# Mutating a minibinder against a thioesterase family protein

Target, a thioesterase family protein: MQAKKVSESEVVMTHRPLPQDANPAGYVHGGVILKHIDLAGAVAAMRHCRTPVVTASIDRMDFRAPVNVGELMLLKASVNLTGGTSLEVGVRVEAENLLTGEVRHAASAYLTFVAMGPDRKPVAVPPLLCETPTHERRCVEARRRRELRREERRAERDAQAAQHCTCDDEPVV

Starting binder: GLLMRARVPVPSSDGKGFDEYLVLIRPIRNPNDGSRLLRMRIRRIFPDGSPSDSVLAVIEKPYENRDDLYELFNFFS

Structure prediction before any mutation:
Amino acid sequence: MQAKKVSESEVVMTHRPLPQDANPAGYVHGGVILKHIDLAGAVAAMRHCRTPVVTASIDRMDFRAPVNVGELMLLKASVNLTGGTSLEVGVRVEAENLLTGEVRHAASAYLTFVAMGPDRKPVAVPPLLCETPTHERRCVEARRRRELRREERRAERDAQAAQHCTCDDEPVV
Amino acid sequence: GLLMRARVPVPSSDGKGFDEYLVLIRPIRNPNDGSRLLRMRIRRIFPDGSPSDSVLAVIEKPYENRDDLYELFNFFS
């Protein structure tokens, strides 16, 4: 399977939120921003894989500033890291004031996608080719995030095994 | 497990800044009927950046499709 460049996955999407997407103060609902993050991330993942993808998790989402109705959201995404059948995509959200031209960092997130085959089973993803020092740094950081998630999972399993617990702390009624 | 982890600023009630929250969402099964739910757990993040040990709120929503995740997260504006 031939490796693909980070640049082949790059996407810039834009969205101008409507008044119905916001609370009465004019701040765009977090779920609307999340939806567009998920959509932009999926486009980057699909450009790399050329398969359907599913979102496995959304990690380290950081909402830094509100987005206002009347502003333009810019969603910039690209692939940071590939595994066997999975990949991590980084998404950066900027908000542009269309009257002043001011642009600010509104949100960021890292999403894990799984590539899906025609039979709805996971399929191998192409390896990632990093071309620049920036691409390499994103890959190194993505490996750290993956390792942290693995460590957290191991610690949770060890604590549960030591307590002989097989259920959640707060069961659903 | 864990489907989503987010840090969310919310304007403070006194209007002087933002309170910050750690939001964790995971899919679960209702033990009574086996239906799928999303469970959102919210913790306060203190000014020093550390999350509270206490869960401030637990909010649950039926989980039939991806839109349910977005709608649950609309809790934060």

All structures and binding changes here are computed predictions, not measurements.

## 1. R5→N, L37→Y, L69→P

The binder takes R5→N, L37→Y and L69→P, and predicted binding is severely impaired. The variant cannot be placed reliably. Originally, R5 in the binder's first strand makes backbone hydrogen bonds with target I58, R60 and M61 and a salt bridge with E152. Binder L37 has no lasting contact, while L69 rests on target L34. Proline may distort the helix at 69, but the mutations' effects cannot be separated.

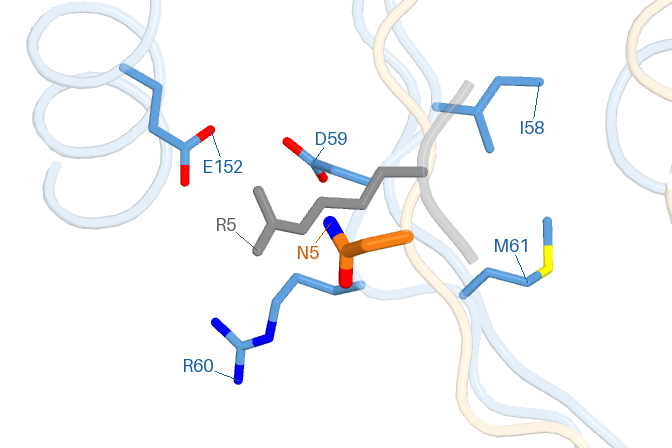
Binder R5→N near target I58, R60, M61 and E152, with the old side chain gray, the new one orange and target residues blue. Here and below, any dashes link polar atoms that lie close in one sampled model; the text counts only contacts that most of the models share.

## 2. F73→Q

F73→Q leaves the binder's predicted hold far looser than the starting design's. F73 projects from the helix onto target G30, G31, L34 and F63, and with glutamine no convincing complex emerges. A polar amide is probably a poor match for this nonpolar patch.

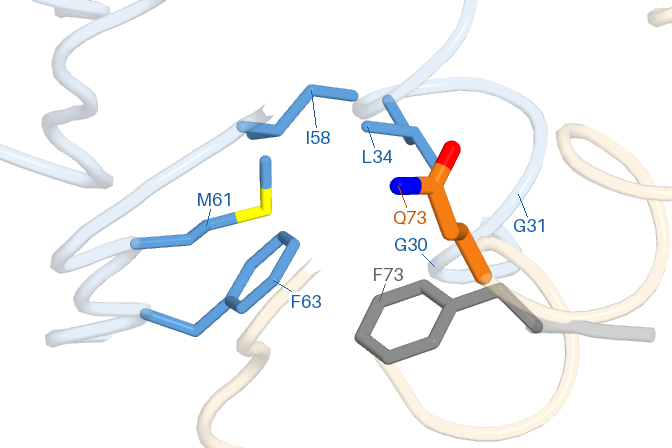
Binder F73→Q, laid onto the earlier pose, near target G30, G31, L34 and F63.

## 3. F73→Y

For F73→Y, the computed effect on binding is strongly unfavorable. Tyrosine keeps phenylalanine's contacts and reaches target M61, but the binder shifts, losing the hydrogen bonds from its R66 and F76 to the backbone of target T55 and G30, respectively. Accommodating the hydroxyl may be what displaces it.

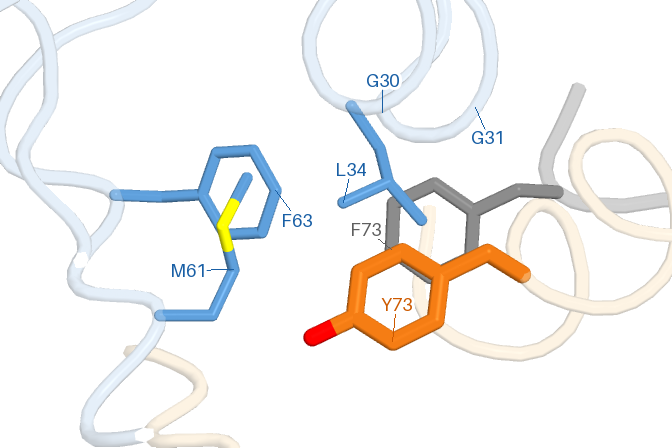
Binder F73→Y near target G30, G31, L34, M61 and F63.

## 4. F73→H

The binder is changed by F73→H, and a large predicted impairment follows. Its position on the target becomes uncertain. Histidine retains a ring, but likely one too small and polar to replace phenylalanine against target L34 and F63.

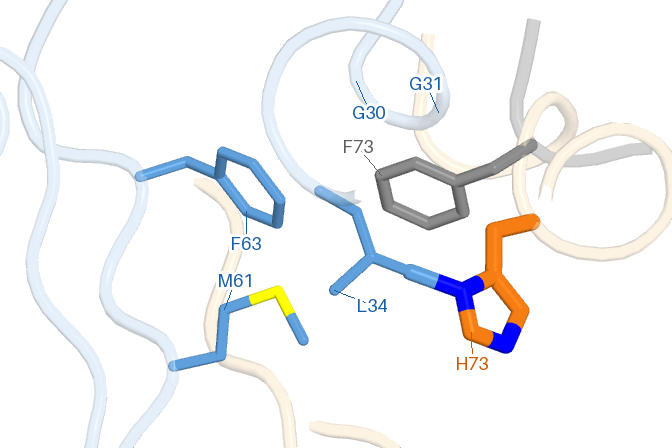
Binder F73→H beside target G30, G31, L34 and F63.

## 5. S77→T

S77→T leaves the modelled hold about as it was. The binder's last residue exchanges contact with target N23 for contact with H29, apparently an even trade. The starting sequence remains the best design so far.

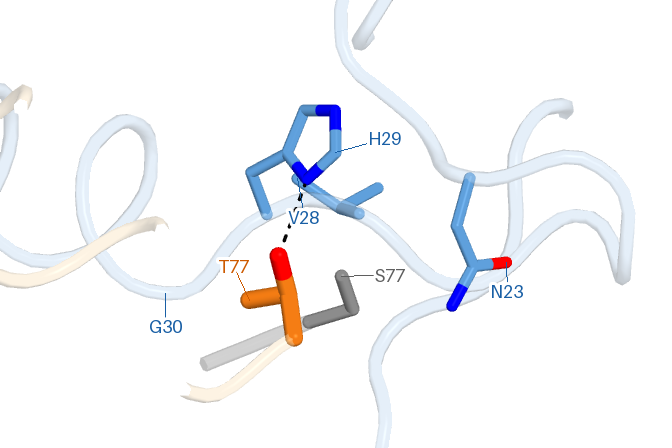
Binder S77→T near target N23 and H29.

## 6. P27→R

For P27→R, the predicted effect on binding is favorable. Proline, in the binder's second strand, makes no consistent contact, whereas arginine hydrogen-bonds to the backbone of target A56. Its length and donor groups plausibly bridge a gap that proline cannot. R27 is carried forward.

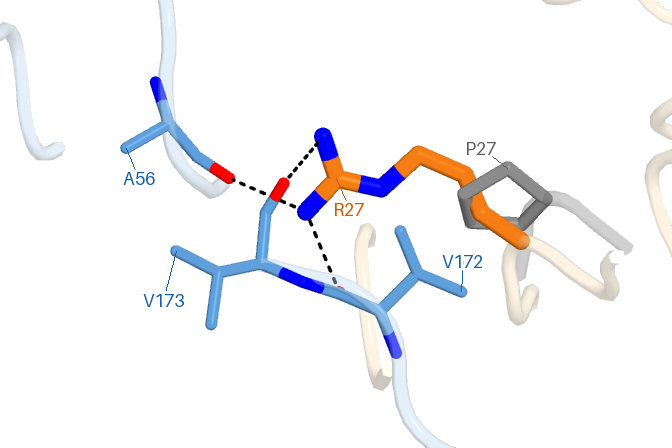
Binder P27→R with target A56, V172 and V173.

## 7. N74→S

The binder takes N74→S, with essentially no net effect on predicted binding. Like asparagine, serine at this helix position touches target H29 and hydrogen-bonds to the G31 backbone, so a smaller polar residue seems sufficient. Binder P31 also gains contact with target P171. N74 stays.

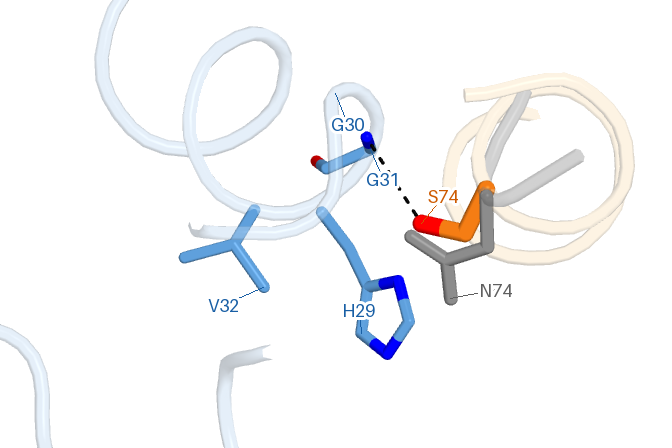
Binder N74→S beside target H29, G30 and G31.

## 8. F73→W

F73→W leaves the predicted hold far looser than that of the best design so far. Phenylalanine's seat on target G30, G31, L34 and F63 gives way to an unresolved arrangement. The larger indole may be hard to accommodate, at least in this sequence context.

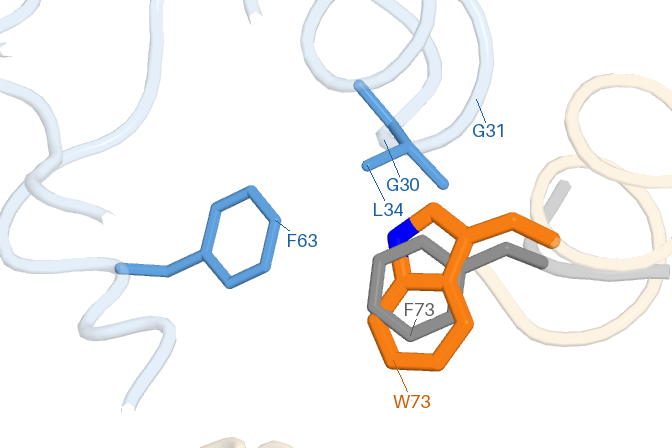
Binder F73→W near target G30, G31, L34 and F63.

## 9. G1→D, R7→V, F73→L

For G1→D, R7→V and F73→L together, the computed effect on binding is strongly unfavorable. In the first strand, D1 only grazes target R153, where glycine had no steady partner, and V7 preserves the backbone bonds to target M61 and F63. L73 meets the same residues as phenylalanine. The binder's hydrogen bond to target G30 passes from F76 to S77, which leaves target N23, while binder V8 gains contact with target F63. Leucine may cover its patch less well than a flat ring, but the contacts do not readily explain so large a loss.

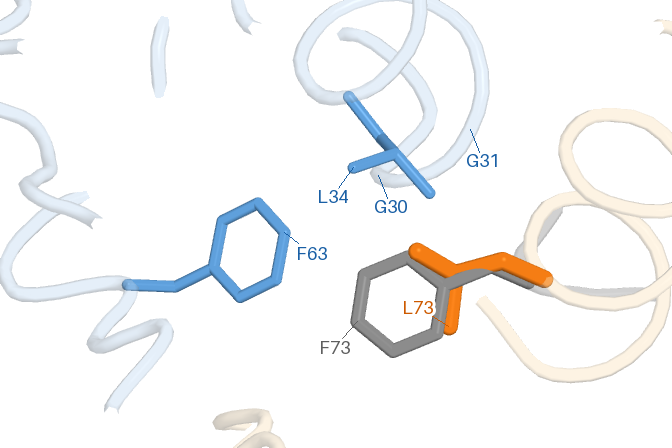
Binder F73→L with target G30, G31, L34 and F63.

## 10. P9→A

The binder is changed by P9→A, and predicted binding is enhanced. Proline merely leans on target F63; alanine forms a backbone hydrogen bond with it and touches R64. Alanine has the amide hydrogen that proline lacks, which probably lets the strand pairing extend. Binder V8 and P11 also gain contacts with target F63 and P66, respectively, and binder S77 hydrogen-bonds to target N23. A9 is kept alongside R27.

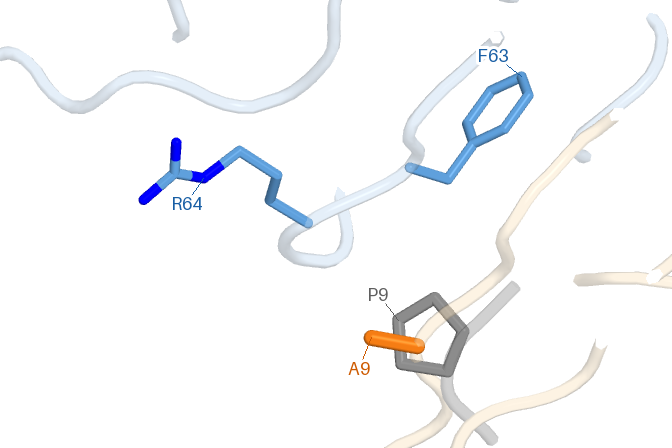
Binder P9→A beside target F63 and R64.

## 11. L2→K, L69→Y, F73→H

L2→K, L69→Y and F73→H leave the expected hold much looser, with no dependable placement. Beforehand, L2 in the first strand only brushes target S57, while binder L69 and F73 both cover target L34. Histidine at 73 is damaging alone in variant 4 and could suffice here, so the other mutations cannot be judged.

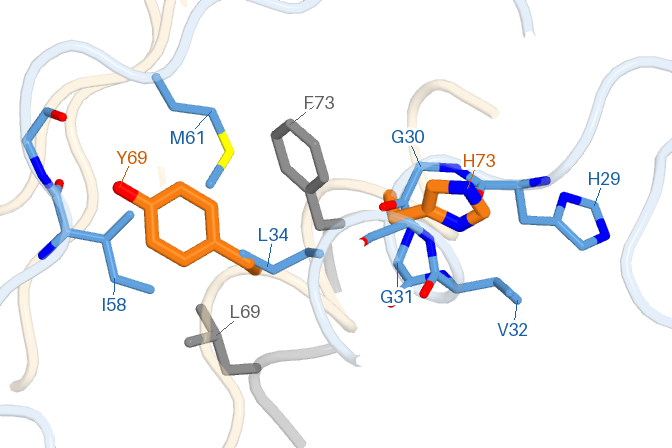
Binder F73→H and L69→Y, laid onto the earlier pose, near target G30, G31, L34 and I58.

## 12. Y70→I

For Y70→I, the predicted effect on binding is strongly unfavorable. From the helix, tyrosine lies across target G31, L34, K35 and D38 and hydrogen-bonds to D38. Isoleucine retains only G31 and K35, and binder R66 loses its bond to target T55. Both the ring's reach and its hydroxyl probably contribute.

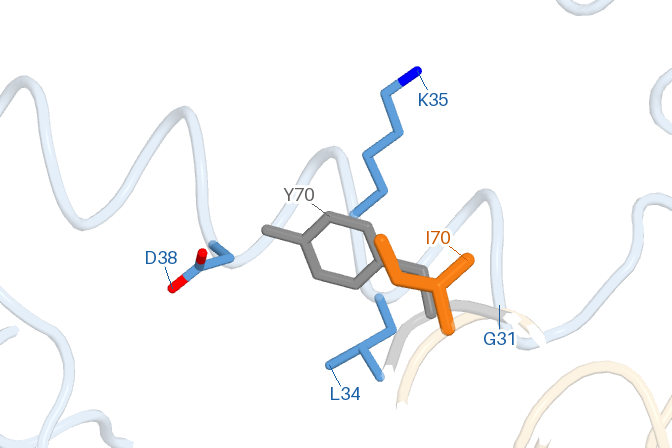
Binder Y70→I with target G31, L34, K35 and D38.

## 13. Y63→F, F73→W, F76→W

The binder takes Y63→F, F73→W and F76→W, and modelled binding is enhanced. Binder loop position 63, previously without a steady partner, now meets target V172. W73 covers the same patch as phenylalanine, and W76, just past the helix, keeps the backbone bond to target G30 while adding contact with target F63. Binder A9 gains a backbone bond to target A65, and binder R27 reaches target V172; binder P11 and F18 lose touch with target Y27 and P66, respectively.

All three mutations are carried forward, although F73→W alone fares badly in variant 8. Nearby W76 may help seat the indole, but Y63→F and the inherited A9 also differ, so no single change can take the credit.

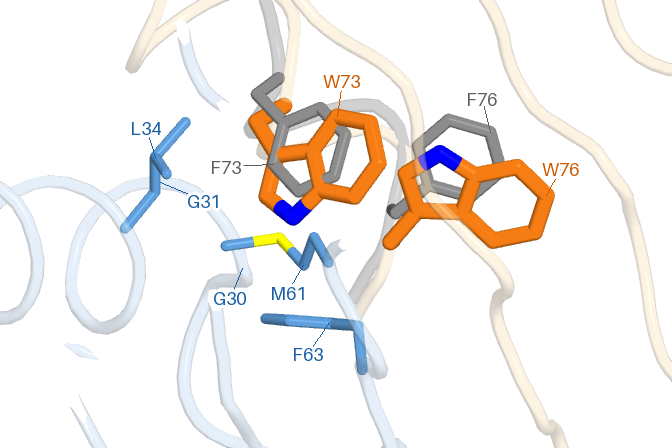
Binder F73→W and F76→W near target G30, G31, L34 and F63.

## 14. R66→V, L69→N, N74→F

R66→V, L69→N and N74→F leave the predicted hold far looser and the binder's placement unclear. In the best design so far, R66 forms a salt bridge with target D38, bonds to the T55 backbone and touches V172. Binder L69 covers target L34, and binder N74 bonds to target G31. Swapping polar and nonpolar character along the helix probably undoes these matches, though each mutation's share is unknown.

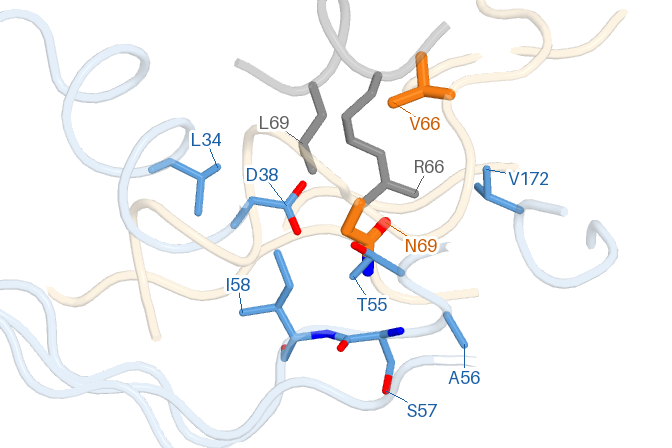
Binder R66→V and L69→N, laid onto the earlier pose, near target L34, D38, T55 and V172.

## 15. I28→V

For I28→V, the computed effect on binding is roughly null. This second-strand residue gives up a glancing contact with target C167, and binder R27 loses target V172, suggesting that neither contact matters much. I28 stays.

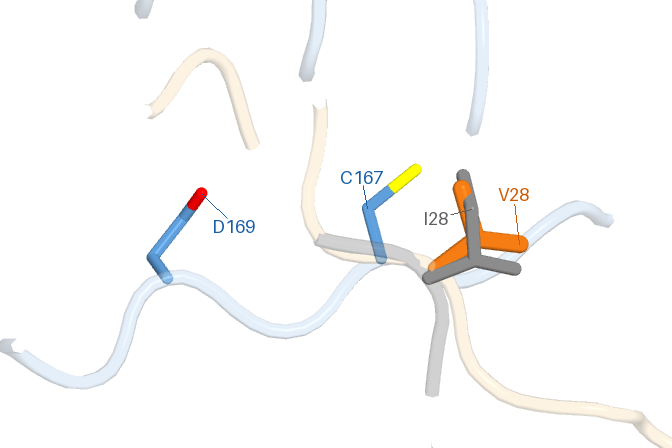
Binder I28→V near target C167 and D169.

## What this target wants

The best design overall is variant 13, carrying P9→A, P27→R, Y63→F, F73→W and F76→W. Its interface is confidently modelled, and its predicted binding is far better than the starting design's.

Final binder: GLLMRARVAVPSSDGKGFDEYLVLIRRIRNPNDGSRLLRMRIRRIFPDGSPSDSVLAVIEKPFENRDDLYELWNFWS

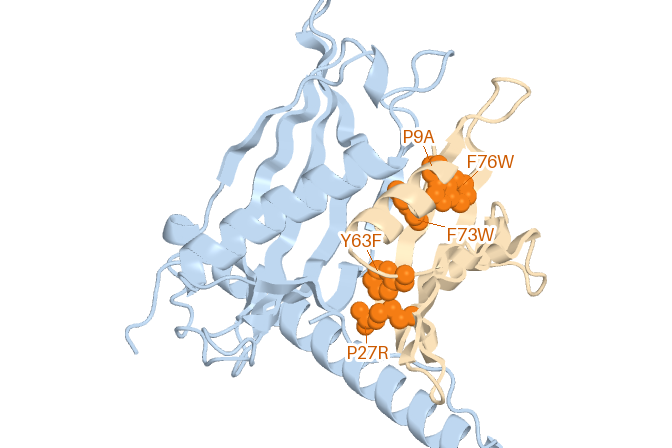
The final complex, with the target pale blue, the binder pale orange and side chains that differ from the start as orange spheres.

The predictions favor a binder strand, residues 3 to 9, whose backbone pairs along target I58 to A65. Nonpolar M4, A6 and V8 on that strand cover target L34, I58, M61 and F63, and position 9 does better with alanine than proline. On the second strand, arginine at 27 is favored, though its hydrogen-bond partner moves from target A56 to E170.

On the binder's helix, the favored set is R66 and Y70 facing target D38, nonpolar L69 on target L34, and asparagine or serine at 74 for the target G31 backbone. Positions 66 and 69 are tested only in combinations. Position 73 does best with a largely nonpolar aromatic: phenylalanine, or tryptophan when the binder also carries A9, F63 and W76. Conservative changes at 28 and 77 matter little. The predictions argue against glutamine, histidine or tyrosine at 73, isoleucine at 70, and assuming that tryptophan at 73 will suit every background.